Interviewer: The target is a bacterial protein containing a GIY-YIG domain, and the binder is a nanobody.

Target sequence, possibly one domain of the protein: MKQFYYIYVLRSLKDEKNYTGYTKNLKLRFEQHTNGEVESTRNRRPLVLIYFEGCLNQQDAMHREKYLKTHYGIMYLKNRLKQWSNEGSNLI

Starting nanobody: QVQLVESGGGLVQPGGRLRLSCAASGFDFGSSYMQWYRQSPGTERELVAAINTSGSNKDYGDSVKGRFTISRDNAKTTVYLEMNSLKPEDTATYYCSATRIFSRYWGRGTQVTVSS

In silico complex, binder last:
């Protein structure tokens, strides 16, 4: 099976801000976040997955993660997720 | 069919206690991150407590820390909220919520009223 590399975005239901990361295994990484095993999000739980991308090259994924953490990447995500954000509830 | 059914709400005097239950069915409860929320009329829904899949990690809203305890019984697919030292400010509809990696579910809520 080909190895996909994922860039993912979580929304904190506590502070209503996003967290961007990368992983080889979305399910495992999401469980690590919810178990409090990721220091940067431990105090920001509960977290929900709101977006992810996948590709077959690790360097492309790491570059994409870095981009999505910049000002331009944050604006890209705002526009990319505009309809989801405008539906009035991020708790669905 | 997914269901989250809260029970155990009611009218109680200040300083009293209640135990809420949320019975879950129709999804993989053991892999779900569970929460309790509450909402008073005219306010936004607020997080009360959360518990990870195994029950080993718990989190609480500042206003209830030390007074409320969340727990779960995975064999009975049920999450609980033990509420002690209740105050009039705790009056709200309490909702059970389940979070999975690609989905999120809500119960219909149960009313808790703290009043003399």
């Amino acid at each position: 099976m080909k190895q996909f590399y994922y860039i993912y975005v979580l929304r904190s239901l506590k502070d209503e801000k996003n967290y961007t990361g990368y992983t080889k295994n979305l399910k495992l990484r999401f469980e690590q976040h919810t178990n409090g095993e990721v220091e940067s999000t431990r105090n920001r739980r509960p977290l929900v997955l709101i977006y992810f991308e996948g590709c077959l090259n690790q360097q492309d994924a790491m570059h994409r993660e870095k981009y999505l953490k910049t000002h331009y990447g944050i604006m890209y995500l705002k526009n990319r997720l505009k309809q989801w954000s405008n539906e009035g509830s991020n708790l669905i | 069919q997914v269901q989250l059914v809260e029970s155990g709400g009611g009218l109680v005097q200040p300083g009293g206690r209640l135990r809420l239950s949320c019975a879950a069915s129709g999804f993989d409860f053991g892999s779900s991150y569970m929460q309790w929320y509450r909402q008073s009329p005219g306010t936004e829904r607020e997080l009360v407590a959360a518990i990870n899949t195994s029950g080993s990690n718990k989190d609480y809203g500042d206003s209830v820390k030390g007074r409320f305890t969340i727990s779960r019984d995975n064999a009975k697919t049920t999450v609980y909220l033990e509420m002690n030292s209740l105050k009039p400010e705790d009056t709200a509809t309490y909702y059970c919520s389940a979070t999975r990696i690609f989905s999120r579910y809500w119960g219909r809520g149960t009313q808790v009223t703290v009043s003399s």

Where do they meet?

Designer: The site spans helical residues such as the target's Phe30, Thr34 and Asn35, a loop carrying Arg45 and Pro46, and the strand residues Leu49 and Phe52. All structures and binding outcomes here come from computer prediction, not measurement. Numbering is sequential along each chain, with no antibody scheme.

Interviewer: The starting design is our reference until a variant beats it. Evaluate the effect of Y33G, in CDR1, on affinity.

Designer: Predicted affinity falls sharply. The binder's Tyr33 rests against the target's Thr34 and Pro46, and with glycine there is no reliable pose. Removing the side chain probably leaves that surface uncovered and may loosen the loop.

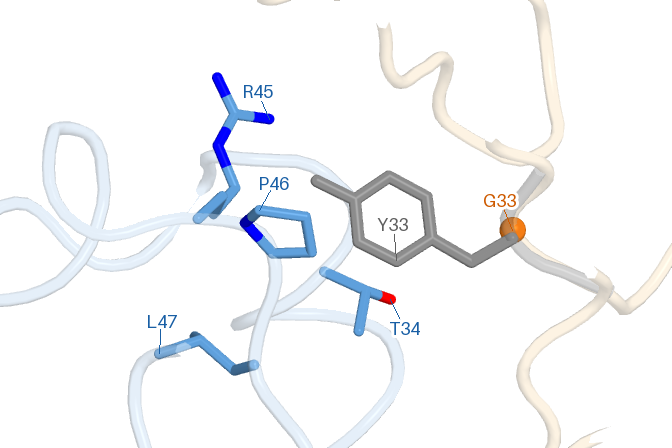
Y33G near the target's Thr34, Arg45, Pro46 and Leu47, with the old side chain gray, the new one orange and target residues blue. Each close-up shows one of several predicted models, with close polar atoms joined by dashes; the text goes by what most predictions agree on, which may be fewer bonds.

Interviewer: Claim: the I101M variant, changed in CDR3, and the reference bind about equally. True or false?

Designer: False; it is predicted to bind worse. The binder's Ile101 nestles among the target's Leu26, Lys27, Phe30 and Leu49, a largely hydrophobic patch. Methionine is also hydrophobic but longer and more flexible, which may explain why its placement is uncertain.

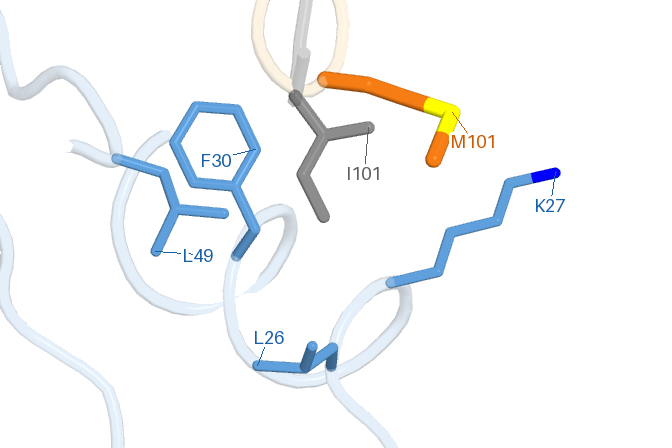
I101M laid onto the reference pose, beside the target's Leu26, Lys27, Phe30 and Leu49.

Interviewer: How would you characterise the impact of R100K+I101F, both in CDR3, on the bound state?

Designer: The modelled complex is strongly destabilised, with no dependable pose. The binder's Arg100 only grazes the target's Phe30, and lysine keeps its charge. I suspect phenylalanine is too bulky for Ile101's patch, but the mutations aren't separated.

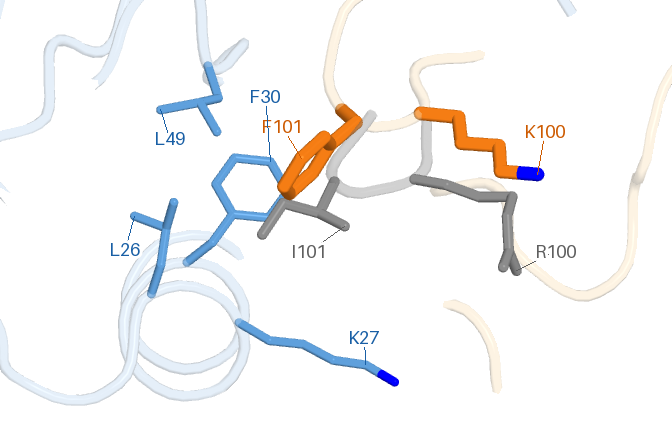
R100K+I101F with the target's Leu26, Lys27, Phe30 and Leu49.

Interviewer: Assuming Y33F+R104Y were built, would it beat the reference?

Designer: Probably not; it is predicted to fall short. The binder's Tyr33 loses its hydroxyl, while Arg104 in CDR3, which brushes the target's Leu13, Val48, Leu91 and Ile92, trades its charge for a ring. The pose becomes uncertain, and either mutation could be responsible.

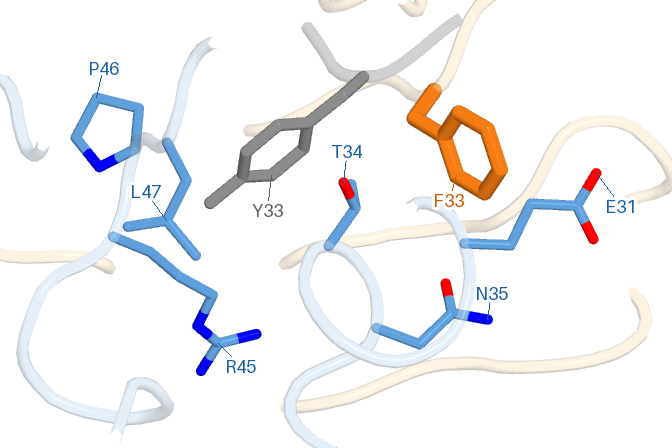
Y33F with the target's Glu31, Thr34, Asn35, Arg45, Pro46 and Leu47.

Interviewer: What does I101Y do to affinity?

Designer: Computed affinity drops steeply, and no convincing pose emerges. Here the aromatic ring comes alone, supporting the idea that the patch around the target's Leu26 and Phe30 has little room. Burying a hydroxyl there could cost something too.

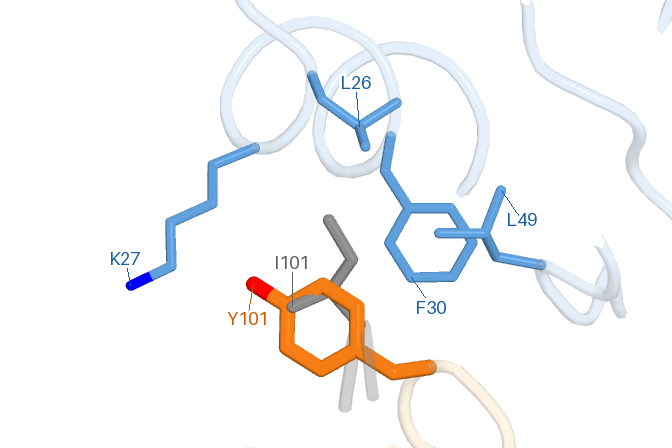
I101Y with the target's Leu26, Lys27, Phe30 and Leu49.

Interviewer: True or false: Y33K+T99I binds about as well as the reference.

Designer: False; predicted binding is far worse. Lysine puts a flexible, charged chain where the binder's Tyr33 meets the target's Thr34 and Pro46. Isoleucine enlarges Thr99 in CDR3, which lightly touches the target's Phe30, Leu47 and Val48. Charge or crowding might be at fault, but there is no trustworthy pose to consult.

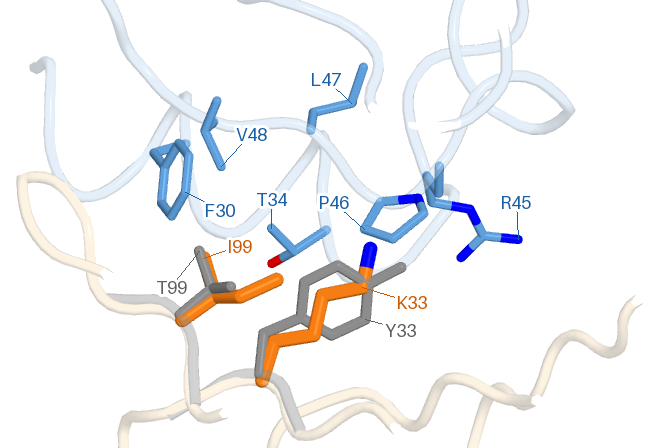
Y33K+T99I laid onto the reference pose, beside the target's Phe30, Thr34, Arg45, Pro46, Leu47 and Val48.

Interviewer: How does N57G+F102Y affect the bound state?

Designer: It is heavily destabilised in the prediction and has no settled pose. Glycine removes the side chain of the binder's Asn57, a CDR2 residue that hydrogen-bonds to the target's Arg45. In CDR3, tyrosine adds a polar group where Phe102 lies against the target's hydrophobic Leu49 and Phe52. Either could hurt.

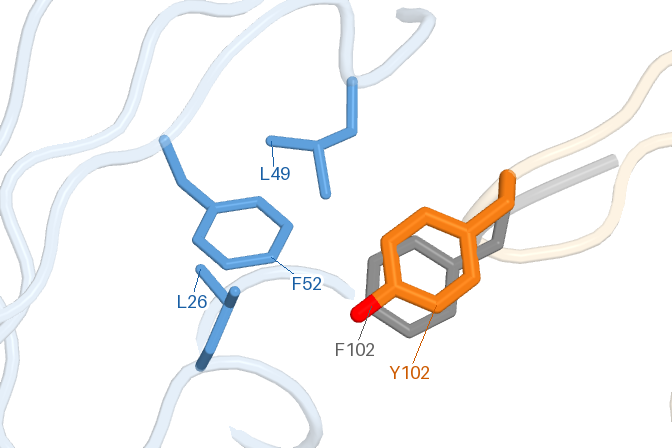
F102Y with the target's Leu26, Leu49 and Phe52.

Interviewer: If R100Q were built, would it outperform the reference?

Designer: Most likely, yes, by the prediction, so it becomes the reference. The binder's Gln100 only skims the target's Phe30, as arginine does, so the contacts don't explain the gain. Shedding a positive charge might help against a target rich in lysine and arginine.

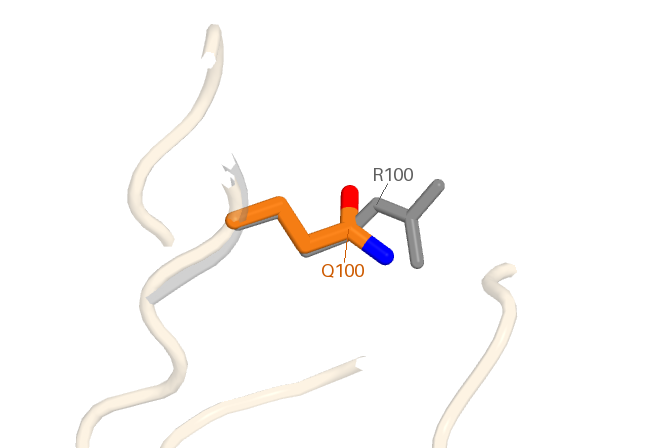
R100Q, with no target residue close enough to be drawn.

Interviewer: With Gln100 carried forward, evaluate Y33F+R104K.

Designer: Predicted affinity decreases greatly, and the pose is unreliable. The binder's Tyr33 again loses its hydroxyl near the target's Thr34 and Pro46. Arg104 now leans on the target's Val48, and lysine keeps the charge without the flat guanidinium group. Both Y33F variants fall short, but neither isolates that mutation.

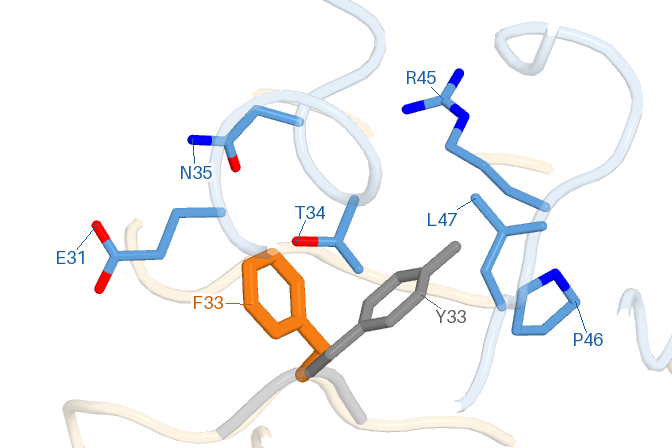
Y33F beside the target's Glu31, Thr34, Asn35, Arg45, Pro46 and Leu47.

Interviewer: Claim: I101G and the reference bind about equally.

Designer: False; the variant is expected to bind much worse, with no credible pose. Glycine offers no side chain to the target's Leu26, Lys27, Phe30 and Leu49. The patch apparently needs filling, though not with just any large residue.

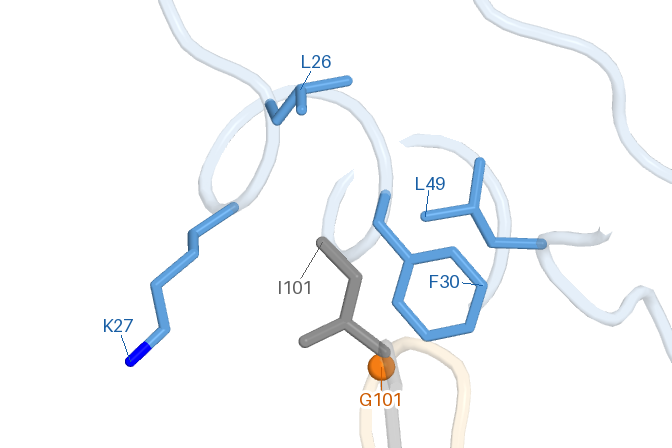
I101G laid onto the reference pose, with the target's Leu26, Lys27, Phe30 and Leu49.

Interviewer: Characterise the impact of D59Y, in CDR2, on the bound state.

Designer: The computed bound state is severely destabilised. In the reference, the binder's Asp59 forms a salt bridge with the target's Arg45. Neutral, bulky tyrosine cannot supply that charge pairing, which plausibly explains why no firm pose appears.

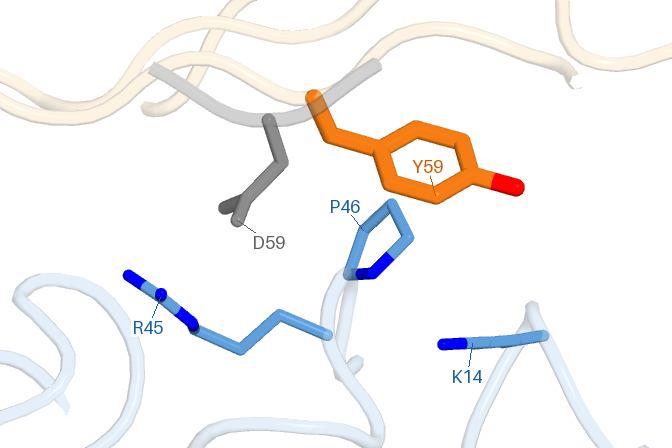
D59Y with the target's Lys14, Arg45 and Pro46.

Interviewer: Suppose A50S+T99V were built. Would it beat the reference?

Designer: Most likely; predicted binding improves, and both mutations are carried forward. In CDR2, the binder's Ala50 has only glancing contact with the target's Pro46, whereas Ser50 hydrogen-bonds to the target's Asn35. Val99 replaces threonine's hydroxyl with a methyl, turning marginal contacts into packing against the target's Phe30 and Thr34. Both look chemically well matched, but the nanobody also adopts a different pose, so neither gets sole credit.

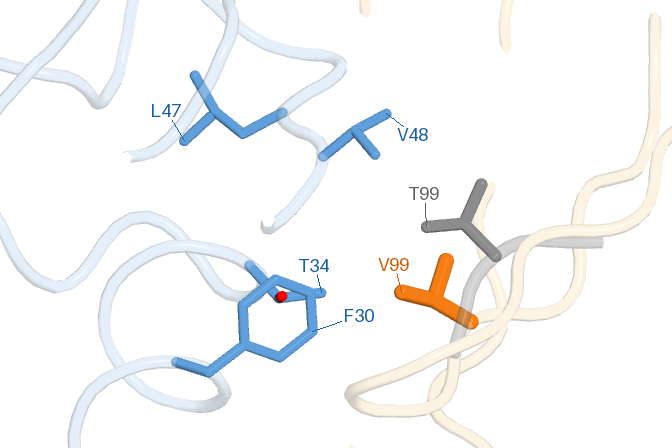
T99V with the target's Phe30, Thr34, Leu47 and Val48.

Interviewer: Against that reference, what is the effect of I101K on affinity?

Designer: A large predicted decrease, with the pose left unresolved. The binder's Ile101 still occupies the same patch after the shift. Lysine would bring a charge among hydrophobic side chains and beside the target's Lys27, so burial and repulsion may both count against it.

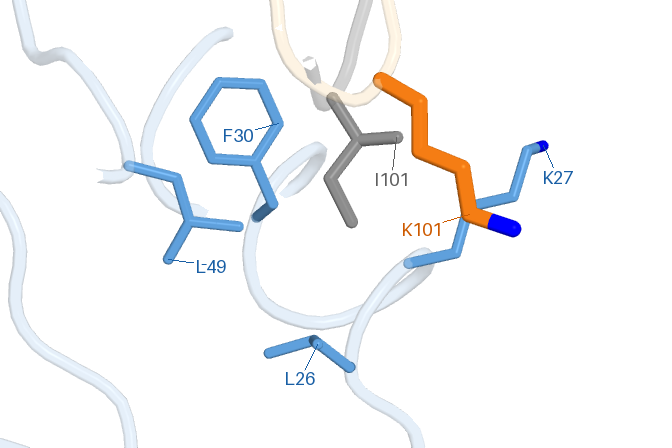
I101K laid onto the reference pose, near the target's Leu26, Lys27, Phe30 and Leu49.

Interviewer: S50R+N57S binds about as well as the reference: true or false?

Designer: False; modelled binding is far worse, and no pose can be trusted. The binder's Ser50 and the backbone of Asn57 both hydrogen-bond to the target's Asn35. Serine at 57 could in principle keep a backbone bond, so I suspect crowding from arginine at 50, though this pair can't establish that.

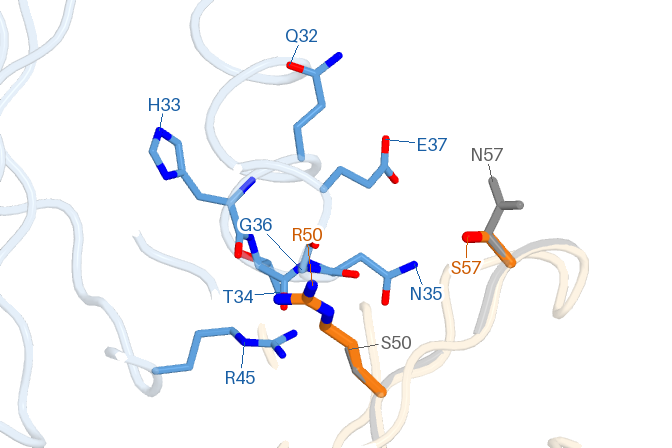
S50R+N57S laid onto the reference pose, with target residues including Thr34, Asn35, Glu37 and Arg45.

Interviewer: What does I51T+R104K do to the bound state?

Designer: It is predicted to be greatly destabilised, without a clear pose. The binder's Ile51, in CDR2, hardly reaches the target's Asn35, but a polar replacement might disturb the loop's own packing. Arg104 now lies against the target's Pro46, which lysine may cover less well. Both R104K variants fare badly, each with another mutation present.

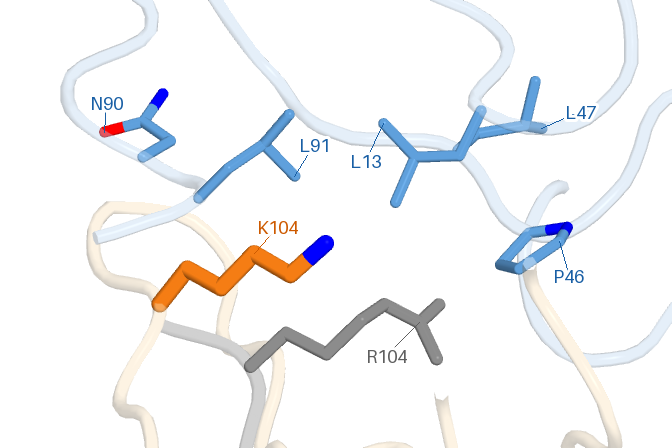
R104K with the target's Leu13, Pro46, Leu47, Asn90 and Leu91.

Interviewer: Assuming Y33T+R104M were built, would it bind better than the reference?

Designer: Most likely, yes; the prediction favors it, and it becomes the reference. The binder's Tyr33 contacts the target's Glu31, Thr34 and Asn35 in this pose, and the smaller Thr33 keeps Thr34 and Asn35. Met104 covers the target's Pro46 without arginine's charge.

Elsewhere, the backbones of the binder's Ile51 and Asn52 gain hydrogen bonds to the target's Asn35, while framework residues Tyr37 and Trp106 lose their packing on the target's Arg45 and Pro46, respectively. Threonine may let CDR2 draw closer while still covering the helix, but the gain belongs to the pair.

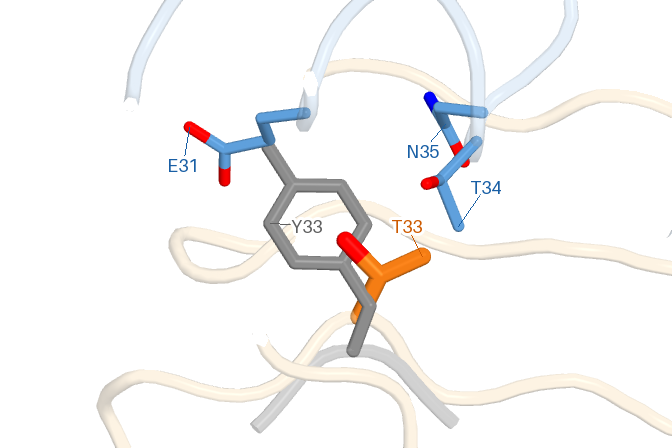
Y33T with the target's Glu31, Thr34 and Asn35.

Interviewer: Evaluate the effect of I101L on affinity.

Designer: There is no discernible effect on predicted affinity, so the reference keeps isoleucine. Leucine settles against the same target residues, Leu26, Lys27, Phe30 and Leu49. A branched hydrocarbon of this size seems to fit, wherever the branch sits.

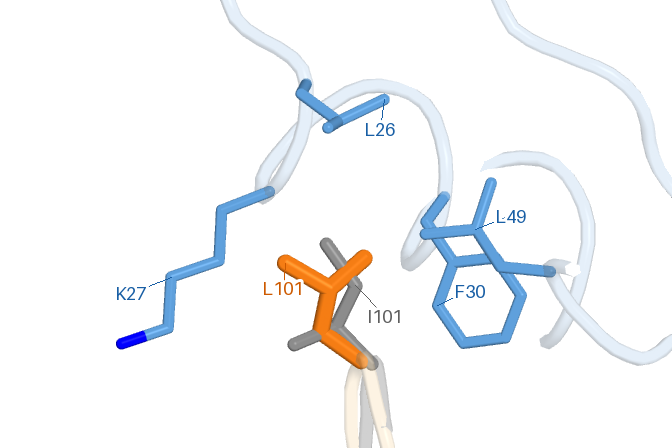
I101L with the target's Leu26, Lys27, Phe30 and Leu49.

Interviewer: Which design comes out best overall?

Designer: The one carrying Y33T+A50S+T99V+R100Q+R104M. It is predicted to bind far better than the start, with a confidently modelled interface.

Its sequence: QVQLVESGGGLVQPGGRLRLSCAASGFDFGSSTMQWYRQSPGTERELVASINTSGSNKDYGDSVKGRFTISRDNAKTTVYLEMNSLKPEDTATYYCSAVQIFSMYWGRGTQVTVSS

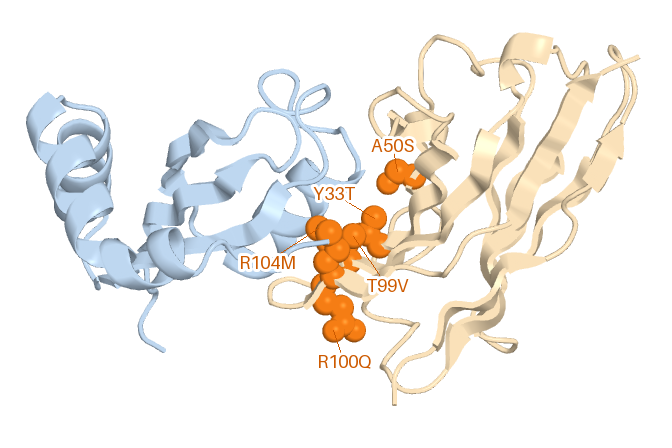
The final complex, with the target pale blue, the binder pale orange and side chains that differ from the start as orange spheres.

Interviewer: What does this target want from a binder?

Designer: The predictions favor a hydrophobic CDR3 anchor. Binder position 101 suits isoleucine or leucine against the target's Leu26, Lys27, Phe30 and Leu49. Beside it, Phe102 covers the target's Leu49 and Phe52, Val99 meets Phe30 and Thr34, and Met104 meets Pro46. At the barely engaged position 100, neutral glutamine is favored over arginine.

The target's Asn35 is the polar focus. It hydrogen-bonds with the binder's Ser50 and the backbones of Ile51, Asn52 and Asn57, with compact Thr33 packed alongside. The target's Arg42 and Arg45 suit acidic partners: the binder's Asp59 pairs with both, and framework Asp62 with Arg42.

The predictions argue against glycine, methionine, lysine or tyrosine at binder position 101, glycine at 33 in the starting pose, and tyrosine in place of Asp59. Phenylalanine at 33 or 101, lysine at 33 or 104, arginine at 50 and tyrosine at 102 are also suspect, though they appear only in paired mutations.